# Mutating a minibinder against the phosphatase KdsC

A valine, set among charged side chains on a helix near the N-terminus, marks this site on KdsC, the 3-deoxy-D-manno-octulosonate 8-phosphate phosphatase of Pseudomonadota. The binder was a 73-residue minibinder. Every structure here was computed, and so was every verdict on whether a mutation strengthened binding, weakened it or left it alone; nothing was measured.

Target sequence: MTGLDFPADVLVRAKRIRLIGFDIDGVMTDGGLYFSGDGELCKRFQVQDGFGLKLLMQAGIEVVVITGRDSAIVTRRARDLGIAEVHQNVPDKRACLDALLAKRQLQWPEAAYLGDDWPDLGVLRRVGLSAAPANADRIVSQHVHWQTPRAGGQGAVRDVCDLLLIAQGHYQRLLESHL

Starting binder: SRRAARALQRLQERIGLRDVDRAFPDPELRAKARAIVRAEYRSMAERGNFILDPAEADEKRRTFLDYLLDYFE

In the starting model, the binder's second and third helices lay against that valine, Val12, and the nearby target residues Ala8, Asp9, Arg13, Lys15 and Arg16. The binder also reached the target's Pro109, Arg125 and the stretch from Gln142 to His145. Each round mutated the best design so far, the incumbent, and was judged against it.

## L68F

The first round put phenylalanine in place of Leu68, a residue of the binder's third helix that rested on the target's Val12. Predicted binding was far weaker, and the starting design remained the incumbent. The model could not place the variant reliably, so its contacts were unknown. A rigid aromatic ring may have been too bulky for the space beside the valine.

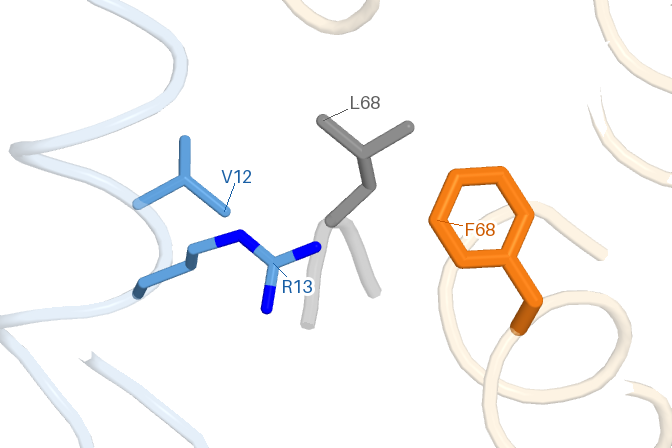
L68F overlaid on the earlier pose near Val12 and Arg13, with the old side chain gray, the new one orange and target residues blue. Each close-up shows one of several predicted models, with close polar atoms joined by dashes; the text follows the consensus of the predictions, so the two can differ.

## I36N/E40R

Both mutations fell in the binder's second helix. Ile36 had packed against the target's Ala8, Asp9 and Val12, while Glu40 had formed a salt bridge with Arg13 and leaned on Asp9 despite their shared charge.

By the model, the pair was much less likely to bind, and it was dropped. No dependable pose emerged. Asparagine would put a polar group on a hydrophobic patch, and arginine would replace attraction to Arg13 with repulsion, but either could have caused the loss.

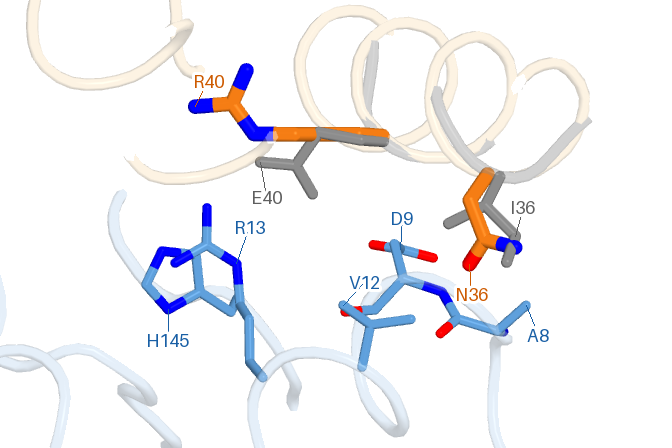
I36N/E40R superimposed on the earlier pose, with the target's Ala8, Asp9, Val12, Arg13 and His145.

## F64L

Phe64, in the binder's third helix, had lain against the target's Asp9 and Arg13. Changing it to leucine was predicted to diminish binding sharply, so phenylalanine stayed. The variant's position on the target was uncertain. Leucine is also hydrophobic, which suggested that the ring's size or flat face mattered, perhaps as a surface for the arginine to lie along.

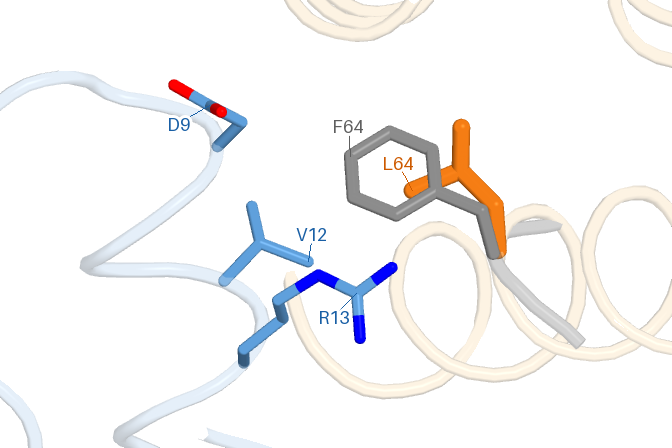
F64L beside the target's Asp9, Val12 and Arg13.

## N49Y

Asn49, in a binder loop, had hydrogen-bonded to the backbone of the target's Gln142 and touched both that residue and His143. With tyrosine there, predicted binding was weaker, and the mutation was set aside.

Tyr49 kept only the contact with His143, and the binder's Arg47 also lost its packing against Gln142. The larger ring probably fitted this edge of the site less closely than the small amide.

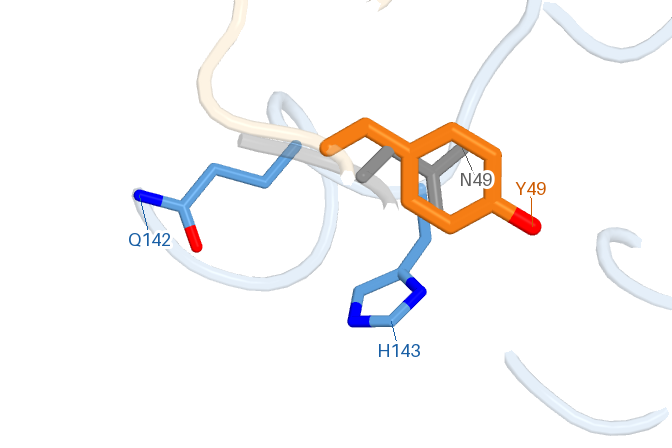
N49Y with the target's Gln142 and His143.

## L11E/A45R

This round changed the binder's Leu11, in the first helix, and Ala45, in the second. Neither had been in steady contact with the target. The model rated the double mutant far more likely to bind, and it became the incumbent.

Neither new side chain engaged the target consistently, and the binder's Asn49 lost its packing on Gln142, so the contacts did not explain the gain. Charged, helix-friendly residues may have favored the binder's own fold. Neither mutation was tried alone, so the credit belonged to the pair.

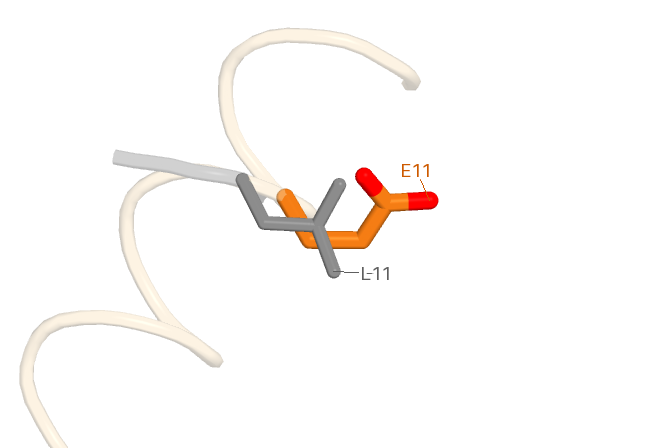
L11E in the binder, with no target residue near enough to draw.

## R18E

Arg18, in the binder's first helix, had no lasting contact with the target. Reversing its charge with glutamate left predicted binding about the same, and the incumbent kept its arginine. Glu18 likewise stayed clear of the target, while the binder's Asn49 regained its packing on Gln142. Charge at position 18 appeared to matter little.

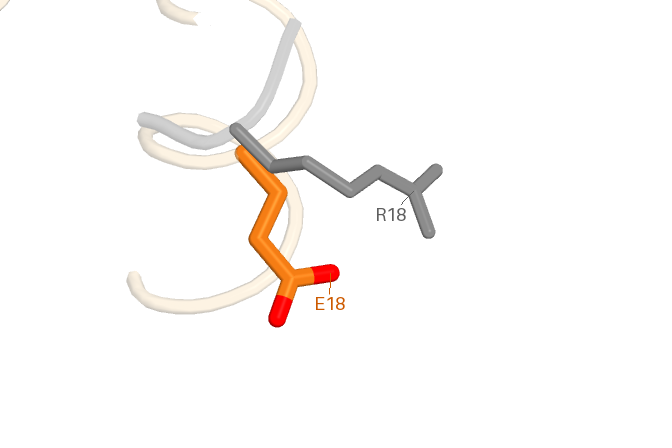
R18E, too far from the target for any of its residues to appear.

## Y67W

Tyr67, in the binder's third helix, had packed against the target's Val12, Arg13, Arg16 and Pro109, and hydrogen-bonded to the Pro109 backbone. Tryptophan here made the design much less likely to bind, by the model, and was not kept. The complex could not be modelled with confidence. The broader double ring may have crowded the space between the target's helix and Pro109.

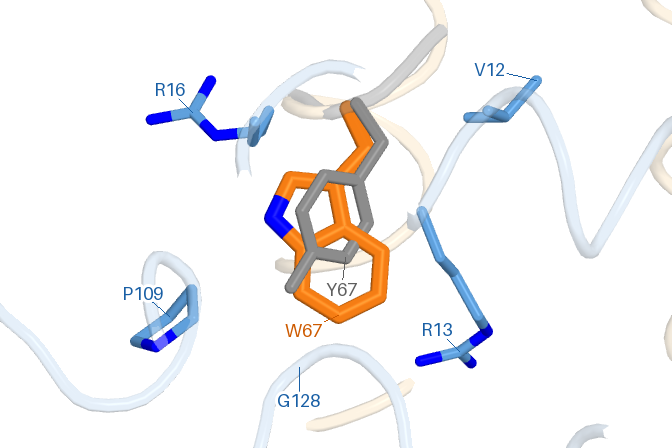
Y67W among the target's Val12, Arg13, Arg16, Pro109 and Gly128.

## L52Y

Tyrosine replaced Leu52, a binder loop residue with no regular target contact. The mutation was predicted to diminish binding, and the incumbent stood. Tyr52 made no regular contact either, leaving the result unexplained at the interface. An effect on the loop's shape was one possibility.

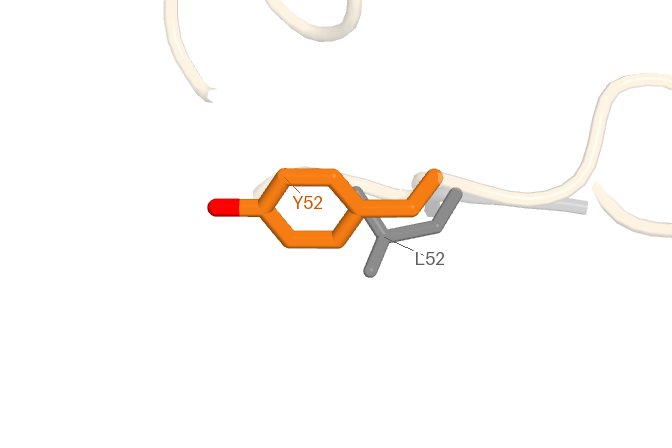
L52Y, with no target residue within drawing range.

## A39N

Ala39, in the binder's second helix, had only grazed the target's Asp9. Predicted binding fell steeply when it became asparagine, so alanine was retained.

Asn39 brushed Ala8 and Asp9, a difference too small to account for the drop. Asparagine is a poorer helix former than alanine, and there may also have been little room for a larger side chain.

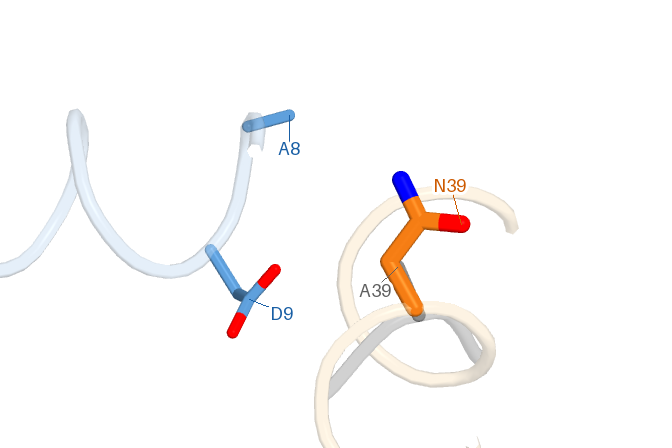
A39N next to the target's Ala8 and Asp9.

## A39R/Y71F

Here the binder's Ala39, at the fringe of the target's Asp9, became arginine, and Tyr71 in the third helix became phenylalanine. Tyr71 had packed on the target's Val12 and Lys15, with a hydrogen bond from its backbone to Lys15.

The model judged the variant far less likely to bind, and it was discarded without yielding a trustworthy pose. Crowding at position 39 would fit the previous round, but the loss of the tyrosine hydroxyl could not be ruled out as a cause.

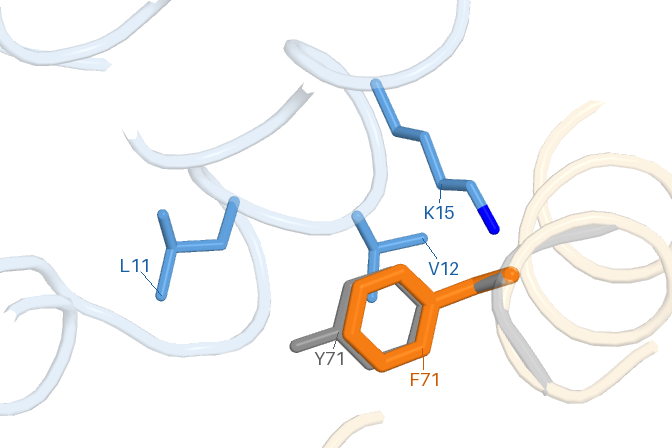
Y71F placed on the earlier pose, with the target's Leu11, Val12 and Lys15.

## N49S/F64E

The binder's Asn49, by then only skimming the target's Gln142 and His143, became serine. Phe64, which covered Asp9, Val12 and Arg13, became glutamate. Together they were predicted to diminish binding greatly, and neither was carried forward.

No reliable pose was found. Glutamate would remove the ring and bring a negative charge near Asp9. The F64L result made position 64 the likelier cause, although serine's share was unknown.

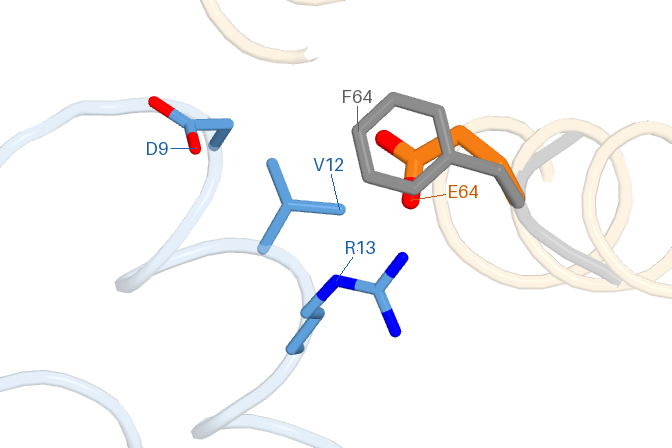
F64E overlaid on the earlier pose near the target's Asp9, Val12 and Arg13.

## T63I

Thr63, in the binder's third helix, had rested against the target's Pro109. With isoleucine in its place, predicted binding was much weaker, and the incumbent was unchanged. The model gave no settled placement. Both residues branch at the beta carbon, so the added bulk or the missing hydroxyl was the more plausible problem.

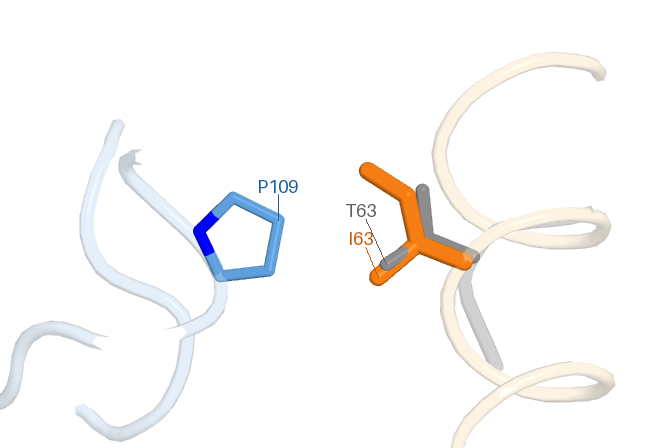
T63I superimposed on the earlier pose beside the target's Pro109.

## Y67L

Leucine replaced the binder's Tyr67, which had spanned the target's Val12, Arg13, Arg16 and Pro109 and bonded to the proline's backbone. This was predicted to boost binding, and Y67L joined L11E/A45R in the incumbent.

Leu67 still packed on Arg13 and Arg16, but gave up Val12, Pro109 and the hydrogen bond. Read alongside Y67W, this suggested a tight space, where a compact hydrophobic residue against the arginines' aliphatic stems was worth more than wider reach.

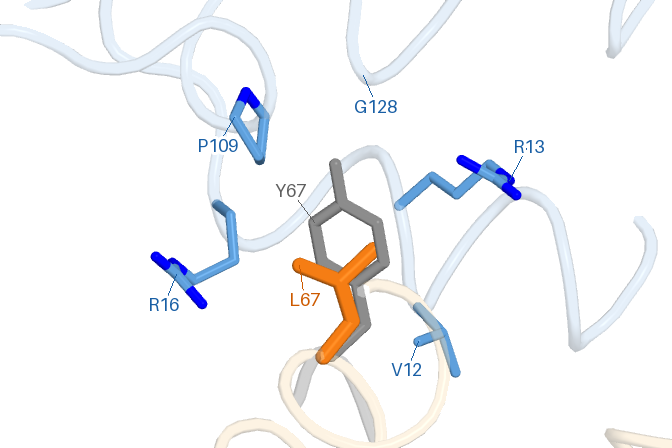
Y67L among the target's Val12, Arg13, Arg16, Pro109 and Gly128.

## R47S/L68F

Arg47, in the binder's second helix, had packed on the target's Gln142 and hydrogen-bonded to the Val144 backbone. It became serine, while Leu68, against the target's Val12, became phenylalanine.

The variant was far less likely to bind, by the model, and was rejected. Its pose was unresolved. Serine was probably too short to reach the target backbone, but L68F alone had already caused a large predicted loss, so the cost of R47S could not be separated out.

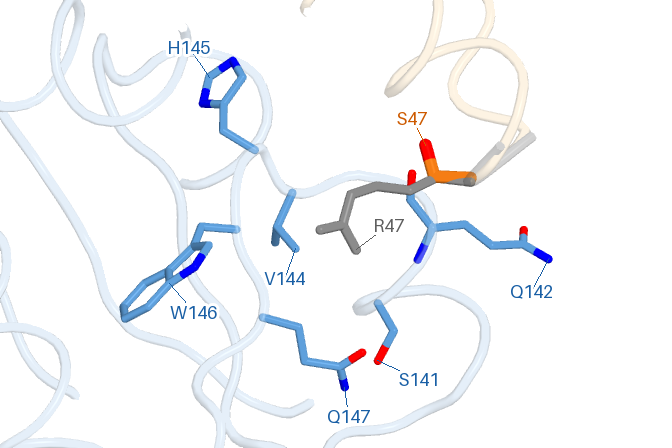
R47S placed on the earlier pose, with the target's Ser141, Gln142, Val144, His145, Trp146 and Gln147.

## E40D

The binder's Glu40, salt-bridged to the target's Arg13 and pressed against the like-charged Asp9, was shortened to aspartate. Predicted binding was stronger, and this variant became the incumbent.

Asp40 kept the same contacts, including the closeness to Asp9, so they offered no clear explanation. The shorter, less flexible side chain may have held the salt bridge at a lower entropic cost.

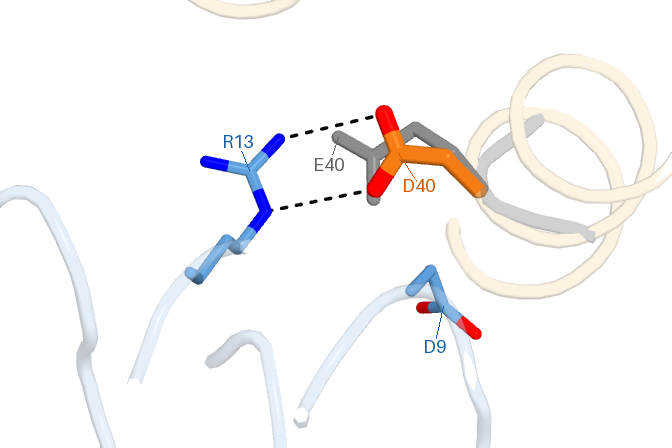
E40D with the target's Asp9 and Arg13.

## The resulting design

The best design carried L11E/E40D/A45R/Y67L. Its predicted binding was far stronger than that of the starting design, and its interface was modelled with confidence.

Final binder: SRRAARALQREQERIGLRDVDRAFPDPELRAKARAIVRADYRSMRERGNFILDPAEADEKRRTFLDLLLDYFE

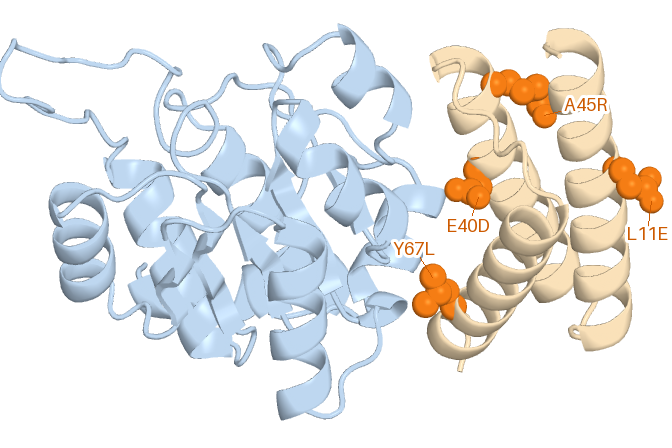
The whole final complex, with the target pale blue, the binder pale orange and the side chains that differ from the start as orange spheres.

## What the predictions favored on KdsC

The predictions favored close-fitting hydrophobic cover around the target's Val12, supplied by the binder's Ile36, Phe64, Leu68 and Tyr71. Position 64 preferred its aromatic ring, whereas 67 and 68 did best with leucine. The target's Arg13 was best met by a short acidic side chain at binder position 40, with Leu67 lying along Arg13 and Arg16.

Around the rim, the models favored alanine at binder position 39, threonine at 63 against Pro109 and asparagine at 49 against Gln142. The binder's Arg47 bonded to the backbone of Val144 and His145, Glu56 and Lys60 held Arg125 by its side chain and backbone respectively, and Asp70 touched Arg16. None of these four was tested alone, nor were Ile36 and Tyr71. Away from the interface, Glu11 and Arg45 were favored as a pair.

The main thing to avoid was extra bulk at binder positions 39, 49, 63, 67 and 68, along with tyrosine at 52 or loss of the ring at 64. On this site, the predictions rewarded fit more than a wider spread of contacts.